The target is an OmpR/PhoB-type domain-containing protein from the Terrabacteria group, and the stretch used here may be one domain of a longer chain. Domains of this family are best known as the DNA-binding part of bacterial response regulators. The binder is a minibinder of 69 residues. The structures are computer models, and whether each change helps or hurts binding is likewise a calculation that no experiment has checked.

Target sequence: MYGNEGKIPLTPTEFKLLLTLAAKPGVVYSRLQLLETLEDGILNDERTVDAHISRIRKKIEDDPSDPVYIQTVYGFGYRFGDRL

Starting binder sequence: NREEELRRVERFIRIYAPFRRMLLELIEENMEEGSEGALREAREYAELLEEVNAIYRRLLRARERLRAQ

Predicted structure:
């Protein structure tokens, strides 16, 4: 999973987003809710969340275009691992 | 359905095990480097490891309960 292609491991911020989602699998988090879990306030808009999710997917998904761990719920946000 | 729940719990255990291993390795690497920045990152990874461990323990307990039924 991690580093299976020799790529850079997840940063602490990326882990925090991943773990926020993974703590409640199947729960849909809006981009704003995910921004609120990042305490440092560096993230100024919802597109920053999308960029973080994209980077996480590249690092942990076998196929980022068909993700299994972090799933987009179009129109609502993101959730963790509800395809079992 | 208990069998579906058990399969889901076992899947999540398989997902979380490598997260624990990766965080442990990142802590070790940063502790060995030892710079002020590396030690700061190691503390951040350690806090995340505590969160992962809490989730992992809940999953293991759920698996035991479901297997006992």
């Amino acid at each position: 999973m991690y580093g299976n292609e020799g790529k850079i491991p997840l940063t602490p911020t990326e882990f925090k987003l991943l773990l926020t989602l993974a703590a409640k699998p199947g729960v849909v988090y809006s981009r704003l809710q995910l921004l609120e879990t990042l305490e440092d306030g560096i993230l100024n808009d919802e597109r920053t969340v999308d960029a973080h999710i994209s980077r996480i997917r590249k690092k942990i998904e076998d196929d980022p275009s068909d993700p299994v761990y972090i799933q987009t719920v179009y129109g609502f946000g993101y959730r963790f691992g509800d395809r079992l | 359905n208990r069998e579906e729940e058990l399969r889901r719990v076992e899947r999540f255990i398989r997902i979380y095990a490598p997260f624990r291993r990766m965080l442990l390795e990142l802590i070790e690497e940063n502790m060995e480097e030892g710079s002020e920045g590396a030690l700061r990152e190691a503390r951040e990874y350690a806090e995340l490891l505590e969160e992962v461990n809490a989730i992992y323990r809940r999953l293991l307990r759920a698996r035991e309960r479901l297997r006992a039924q």

The site is largely greasy. Target helices supply Pro12, Phe15, Lys16, Leu18, Leu19, Ala22 and Ala23, a strand adds Phe80, and loops contribute Met1, Tyr2, Pro9, Leu10, Pro25 and the tail from Gly81 to Leu84. Two binder helices cover it. In the starting model, the first helix places Phe12, Ile15, Tyr16, Phe19, Met22, Leu23 and Leu26 against the target, with Tyr16 also hydrogen-bonding to the backbone of target Ala22. The second helix adds Glu44, Tyr45, Leu48, Val52 and Ile55. This design is the first baseline, and each round changes two binder residues at once.

## Round 1: Arg8Gln and Glu44Asn

With Arg8Gln and Glu44Asn together, the binder is predicted to underperform the baseline, which stays in place. Arg8, on the first helix, has no lasting target contact to lose. Glu44, on the second, lies against target Pro12. The variant's model is too uncertain to show new contacts, but asparagine is shorter than glutamate and may cover the proline less well.

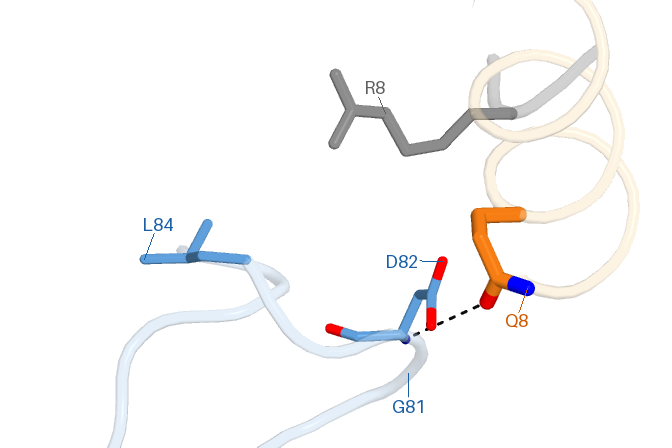
Close-up of Arg8Gln with target residues Gly81, Asp82 and Leu84; the old side chain is gray, the new one orange and the target's residues blue. Only one of the repeated predictions is pictured each time, with dashes for its possible hydrogen bonds; a bond that most other predictions lack is treated as absent in the text.

## Round 2: Met22Arg and Leu23Ile

Relative to the baseline, binding is predicted to deteriorate with Met22Arg and Leu23Ile, so neither is kept. Both residues sit on the first helix and pack against target Phe15. No dependable placement emerges for the replacements. A likely problem is arginine's charge, which is costly to bury beside an aromatic ring in a greasy pocket.

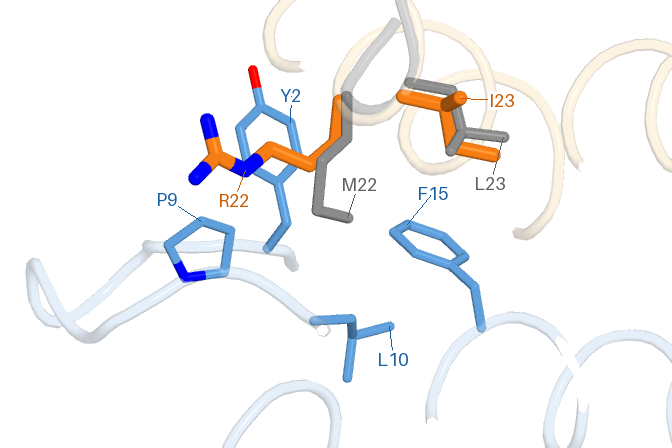
Close-up of Met22Arg and Leu23Ile, laid onto the earlier design's pose, with target residues Tyr2, Pro9, Leu10 and Phe15.

## Round 3: Arg8Ser and Tyr16Met

Binding after Arg8Ser and Tyr16Met is expected to be weaker, and the baseline is unchanged. Arg8 again starts without a firm contact, whereas Tyr16 packs on target Ala22 and hydrogen-bonds to its backbone. The new contacts can't be read with confidence. Still, methionine has no hydroxyl, so it probably can't replace that hydrogen bond.

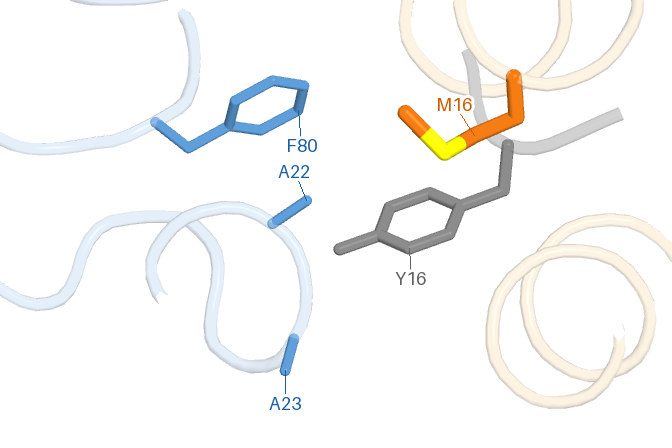
Close-up of Tyr16Met with target residues Ala22, Ala23 and Phe80.

## Round 4: Glu25Ser and Leu48Phe

The binder carrying Glu25Ser and Leu48Phe is modelled as underperforming the baseline, and it goes no further. Glu25, on the first helix, makes no steady contact. Leu48, on the second, touches target Pro12, Phe15, Lys16 and Leu19. The model of the variant is unreliable here, though phenylalanine's larger, flat ring may not fit where leucine meets four residues at once.

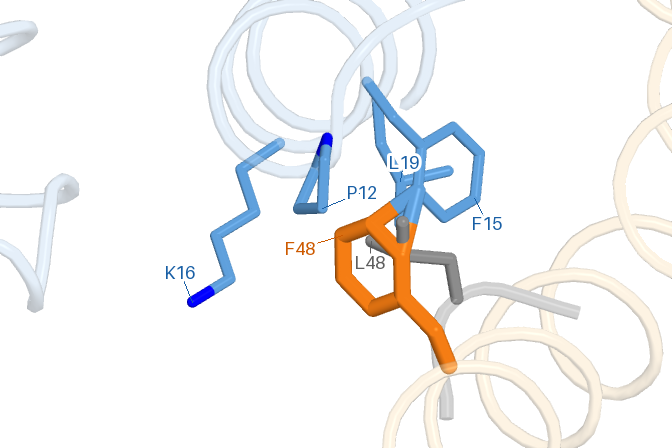
Close-up of Leu48Phe with target residues Pro12, Phe15, Lys16 and Leu19.

## Round 5: Pro18Lys and Leu23Met

For Pro18Lys with Leu23Met, predicted binding persists essentially unchanged, and the baseline is retained. Pro18 packs on target Met1; its lysine replacement ends up near target Lys7, a pairing of like charges. Met23 keeps leucine's contact with target Phe15. That preserved greasy contact may be why the pair holds level.

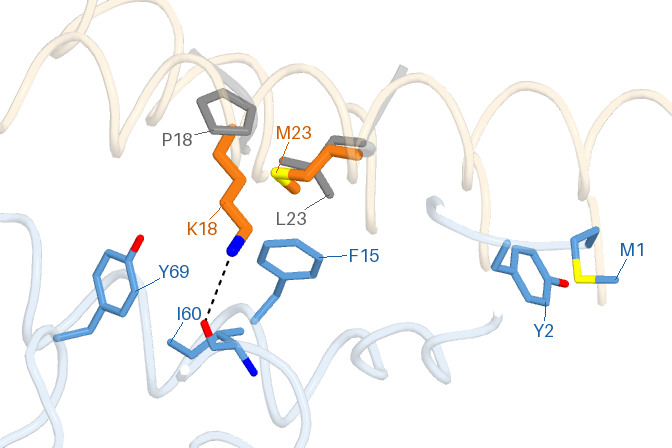
Close-up of Pro18Lys and Leu23Met with target residues Met1, Tyr2, Phe15, Ile60 and Tyr69.

## Round 6: Phe19Lys and Glu25Asp

Binding after Phe19Lys and Glu25Asp is predicted to be weaker, so the baseline stands. Phe19, on the first helix, packs on target Met1 and Leu18, while Glu25 has no steady partner. The variant's contacts remain unresolved. The simplest inference is that a charged lysine is a poor substitute for an aromatic ring among greasy neighbors.

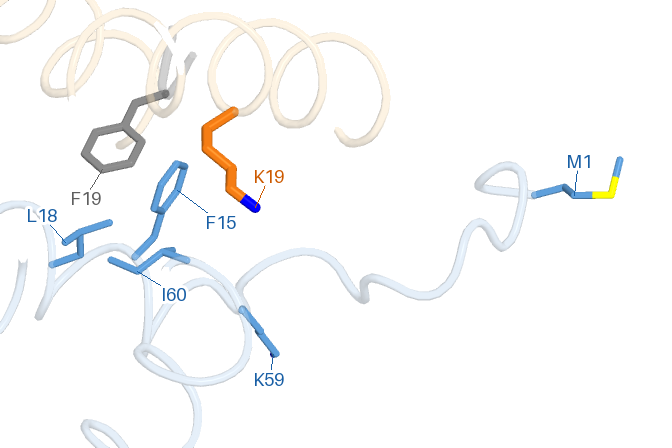
Close-up of Phe19Lys with target residues Met1, Phe15, Leu18, Lys59 and Ile60.

## Round 7: Phe12Leu and Tyr16Phe

Combining Phe12Leu and Tyr16Phe gives a binder that is expected to underperform the baseline, which carries on. Phe12 packs on target Pro25, and Tyr16 both packs on and hydrogen-bonds to Ala22. The new pose is not trustworthy enough to compare. Phe16 would keep the ring but lack the hydroxyl, so a lost hydrogen bond may contribute; the two mutations can't be separated.

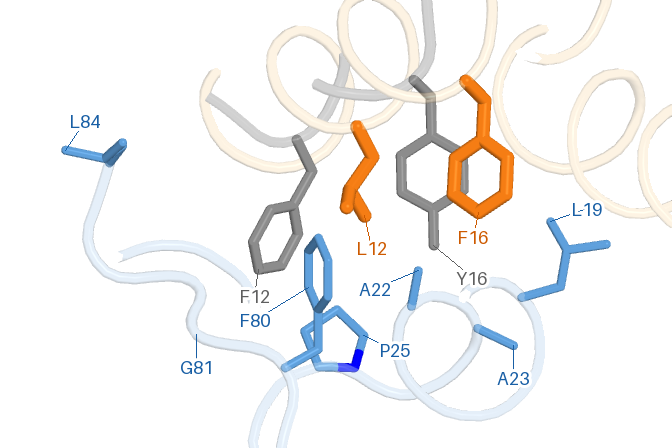
Close-up of Phe12Leu and Tyr16Phe with target residues Leu19, Ala22, Ala23, Pro25, Phe80, Gly81 and Leu84.

## Round 8: Tyr16Arg and Met22Val

Tyr16Arg and Met22Val leave predicted binding about where it was, and the baseline is not replaced. The binder shifts on the target. Arg16 finds no steady partner, Val22 only grazes target Ile8, Pro9 and Phe15, and Phe12 leaves Pro25. In exchange, binder Arg7 forms a salt bridge with target Asp82 and Arg8 packs on Pro25. These charged and packing gains may offset the losses.

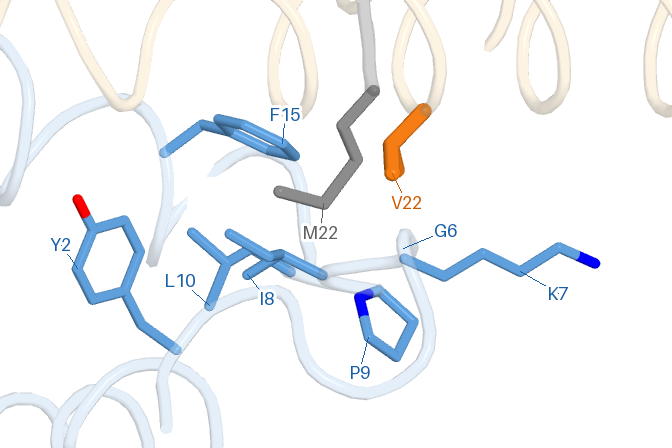
Close-up of Met22Val with target residues Tyr2, Gly6, Lys7, Ile8, Pro9, Leu10 and Phe15.

## Round 9: Arg8Ser and Arg11Tyr

Binding after Arg8Ser and Arg11Tyr is predicted to be about the same, so the baseline stays. Residue 8 has no firm contact before or after. Position 11, near the start of the first helix, goes from packing on target Leu84 to packing on both Arg83 and Leu84, and Phe19 gains target Phe15. The contacts look slightly richer, yet they don't explain why the ranking fails to move.

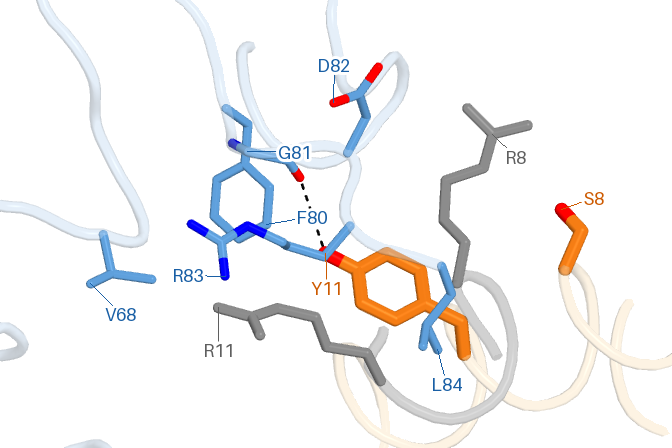
Close-up of Arg11Tyr and Arg8Ser with target residues Val68, Phe80, Gly81, Asp82, Arg83 and Leu84.

## Round 10: Met22Trp and Leu48Met

With Met22Trp and Leu48Met, the binder is predicted to underperform the baseline and is set aside. Met22 packs on target Phe15; Leu48 covers Pro12, Phe15, Lys16 and Leu19. Neither replacement can be placed with confidence. Tryptophan is much bulkier than methionine, so crowding near Phe15 is plausible, but the cost can't be assigned to one mutation.

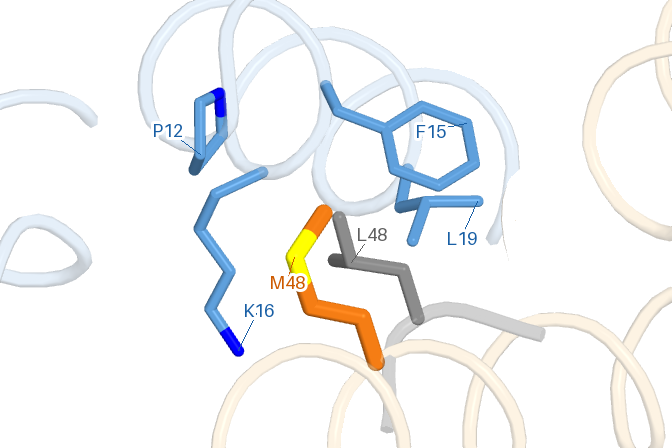
Close-up of Leu48Met with target residues Pro12, Phe15, Lys16 and Leu19.

## Round 11: Arg11Tyr and Glu44Gln

Relative to the baseline, predicted binding improves with Arg11Tyr and Glu44Gln, and this pair becomes the new baseline. Tyr11 still packs on target Leu84 and Gln44 still packs on Pro12, while Phe19 gains Phe15. Both replacements are uncharged, which may suit these greasy partners better. Since the two arrive together, neither can claim the gain.

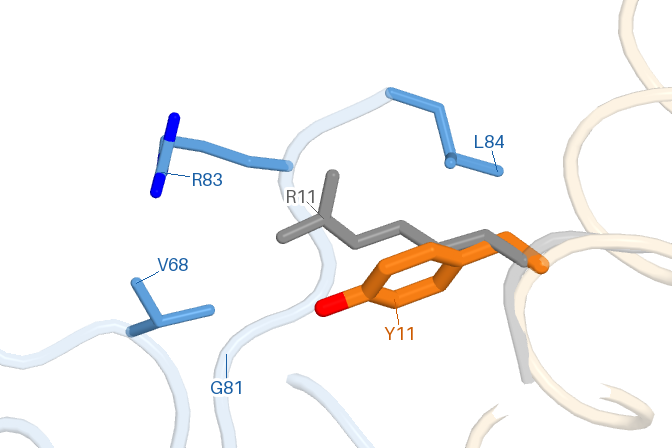
Close-up of Arg11Tyr with target residues Val68, Gly81, Arg83 and Leu84.

## Round 12: Arg7Phe and Tyr16Ile

Binding after Arg7Phe and Tyr16Ile is predicted to be much weaker, and the baseline is kept. Arg7 has only a marginal contact with target Leu84. Tyr16 now hydrogen-bonds to the backbone of both Ala22 and Ala23 and packs on Ala22. The variant can't be positioned reliably, but isoleucine can't form side-chain hydrogen bonds, which probably adds to the penalty.

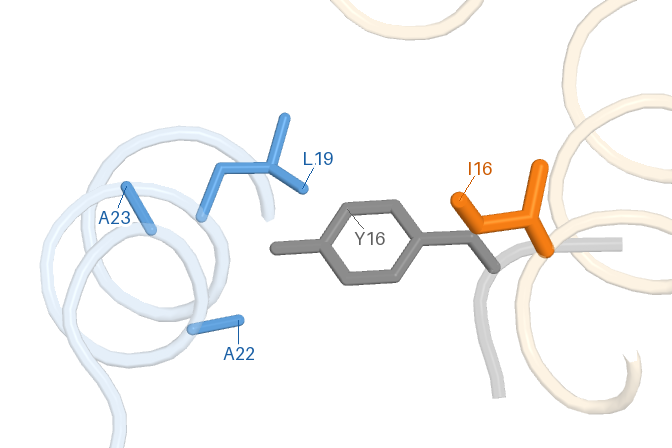
Close-up of Tyr16Ile, laid onto the earlier design's pose, with target residues Leu19, Ala22 and Ala23.

## Round 13: Ile15Val and Leu26Tyr

The binder with Ile15Val and Leu26Tyr is predicted to outperform the baseline by a wide margin, and it takes over as the baseline. Val15 keeps target Phe80 but drops Tyr69. Leu26 touched only Pro9; Tyr26 packs on Pro9, Leu10 and Phe15 and hydrogen-bonds to Asn4 and the backbone of Leu10. Nearby, Tyr16 gains Leu19, Phe19 gains Met1 and Met22 gains Gly3, while Phe19 and Leu48 lose Leu19. Tyrosine's mix of ring and hydroxyl is a reasonable explanation, though the mutations were not tested apart.

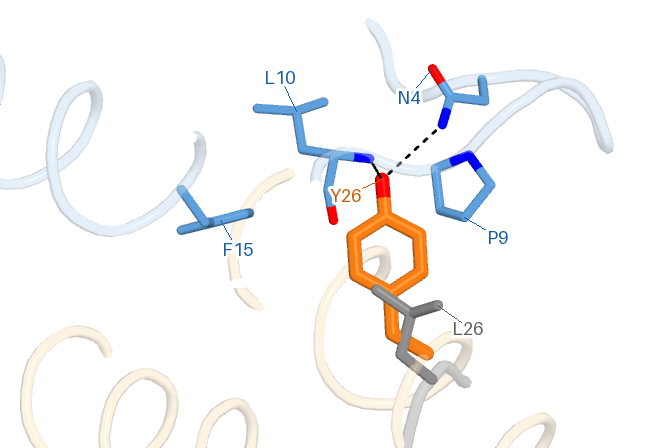
Close-up of Leu26Tyr with target residues Asn4, Pro9, Leu10 and Phe15.

## Round 14: Tyr26His and Leu48Ile

For Tyr26His with Leu48Ile, binding is predicted to deteriorate sharply, and the baseline holds. Tyr26 starts with the packing and hydrogen bonds just described, and Leu48 with packing on target Pro12, Phe15 and Lys16. No firm contacts can be assigned to the replacements. Histidine's smaller, more polar ring may cover this greasy patch less well.

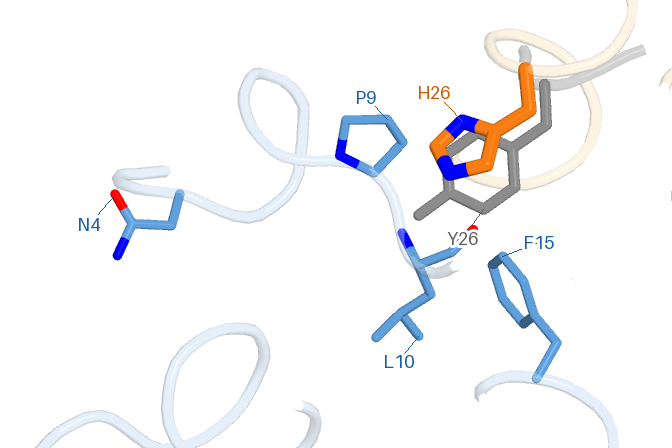
Close-up of Tyr26His with target residues Asn4, Pro9, Leu10 and Phe15.

## Round 15: Tyr16Phe and Tyr26Phe

Binding after Tyr16Phe and Tyr26Phe is predicted to be far weaker, so both tyrosines stay. Here the pose is readable. Phe16 still packs on target Ala22 but loses Leu19 and the hydrogen bonds to the backbone of Ala22 and Ala23. Phe26 still packs on Pro9 and Phe15 but loses Leu10 and both hydrogen bonds. Arg8 gains Leu84, while Phe19 loses Ala22 and Met22 loses Gly3. The rings remain and the hydroxyls are gone, which suggests the hydroxyls matter, at least as a pair.

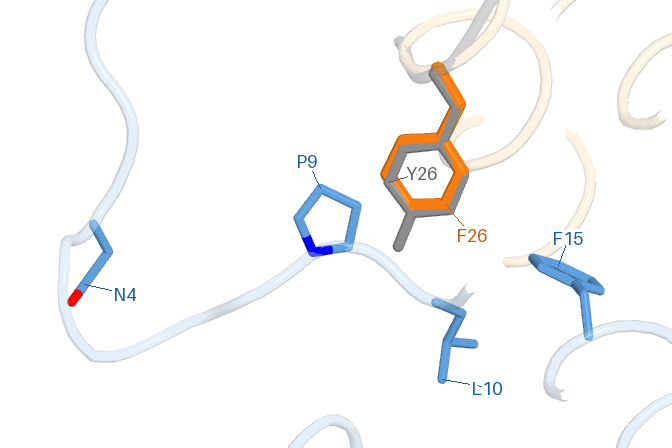
Close-up of Tyr26Phe with target residues Asn4, Pro9, Leu10 and Phe15.

## Round 16: Arg8Lys and Phe19Leu

Arg8Lys and Phe19Leu together yield a binder predicted to underperform the baseline, which remains. Arg8 had formed a salt bridge with target Asp82, and Lys8 makes no steady contact. Leu19 keeps Met1 and Phe15 but gives up Leu18 and Ala22, and Met22 gains Leu10. The smaller, non-aromatic leucine probably covers less surface, and the missing salt bridge may add to the loss.

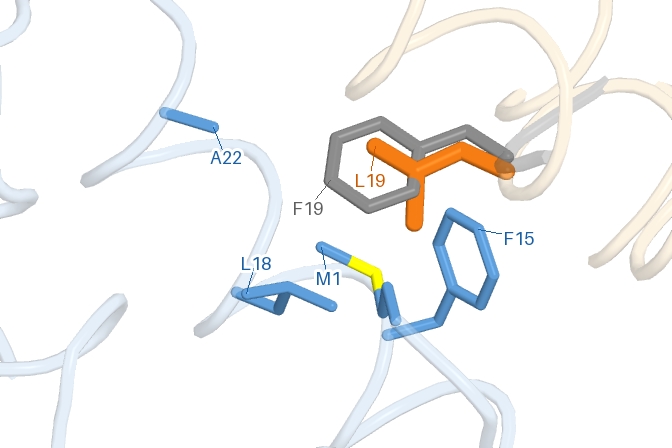
Close-up of Phe19Leu with target residues Met1, Phe15, Leu18 and Ala22.

## Round 17: Pro18Thr and Glu51Trp

Relative to the baseline, binding is predicted to improve with Pro18Thr and Glu51Trp, and both are carried forward. Thr18 packs on target Met1, which Pro18 only skimmed. On the second helix, Glu51 gives up a salt bridge with Lys16, and Trp51 packs on Leu19 and Ala23. Phe19 gains Leu19, and Met22 trades Gly3 for Tyr2. Broad aromatic packing may outweigh the lost charge pair, but the share of each mutation is unknown.

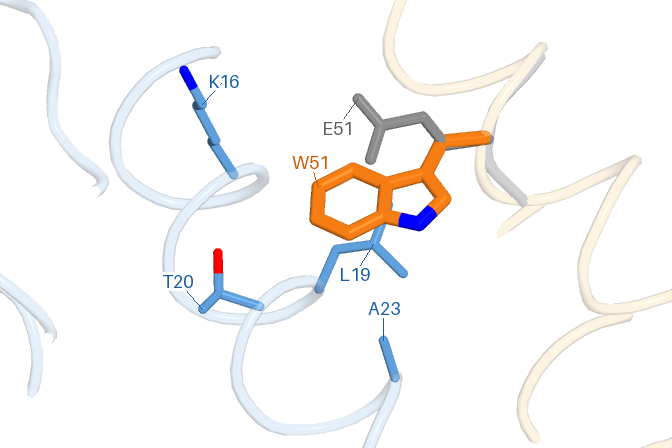
Close-up of Glu51Trp with target residues Lys16, Leu19, Thr20 and Ala23.

## Round 18: Phe12His and Glu29Asp

Binding after Phe12His and Glu29Asp is predicted to be about the same, and the baseline is not replaced. Phe12 packs on target Pro25, Phe80 and Asp82. His12 keeps the first two and hydrogen-bonds to Asp82, while Arg8 also gains Asp82. Glu29's faint touch on Pro9 disappears. A polar aromatic ring seems able to stand in here, trading some packing for a hydrogen bond.

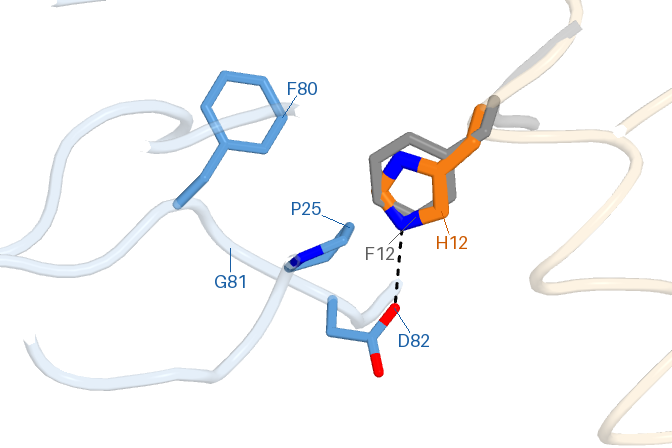
Close-up of Phe12His with target residues Pro25, Phe80, Gly81 and Asp82.

## Round 19: Arg8Ser and Phe12Glu

The binder with Arg8Ser and Phe12Glu is predicted to fall far behind the baseline, which is kept. Arg8 loses slight contacts with target Pro25, Asp82 and Leu84. Glu12 exchanges Phe12's packing for a salt bridge with Lys24, and the whole pose shifts. Tyr11 gains Pro25 and a hydrogen bond to the backbone of Ala22, and Val15 gains Ala22, but Tyr16 loses its packing there and its hydrogen bonds to Ala22 and Ala23. One new charge pair probably can't repay that much lost contact.

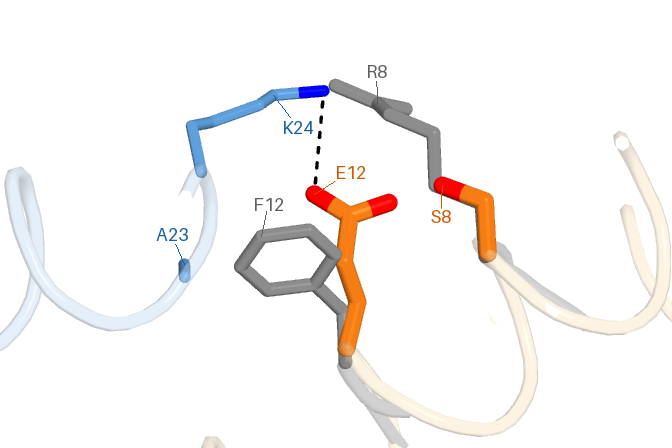
Close-up of Phe12Glu and Arg8Ser, the old binder laid onto the new pose, with target residues Ala23 and Lys24.

## The best design and what this target wants

The best design overall is the one from round 17, predicted to be far better than the start. It carries Arg11Tyr, Ile15Val, Pro18Thr, Leu26Tyr, Glu44Gln and Glu51Trp.

Final binder sequence: NREEELRRVEYFIRVYATFRRMLLEYIEENMEEGSEGALREARQYAELLEWVNAIYRRLLRARERLRAQ

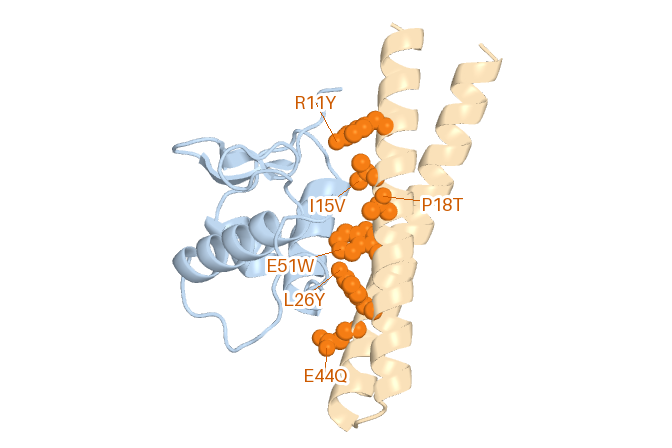
The whole final complex, with the target pale blue, the binder pale orange and the side chains that differ from the start shown as orange spheres.

The predictions favor a greasy, aromatic first helix with hydroxyls at chosen points. Position 19 calls for phenylalanine against target Met1, Phe15 and Leu18; lysine and leucine both appeared in weaker pairs. Tyrosine looks best at 26, where it packs on Pro9, Leu10 and Phe15 and hydrogen-bonds to the backbone of Leu10. Tyrosine also suits 16, beside Ala22 and Ala23, although arginine held level there in a shifted pose. Position 12 wants an aromatic ring facing Pro25 and Phe80: histidine held level, while glutamate came with a large loss.

On the second helix, leucine at 48 seems the safest choice against Pro12, Phe15 and Lys16, since phenylalanine, methionine and isoleucine all sat in losing pairs. Tryptophan at 51 covers Leu19 and Ala23, and glutamine at 44 rests on Pro12.

What to avoid is charge placed in the greasy center, shortened side chains where packing is broad, and loss of the tyrosine hydroxyls. Because mutations came in pairs, these preferences are leads to test one at a time.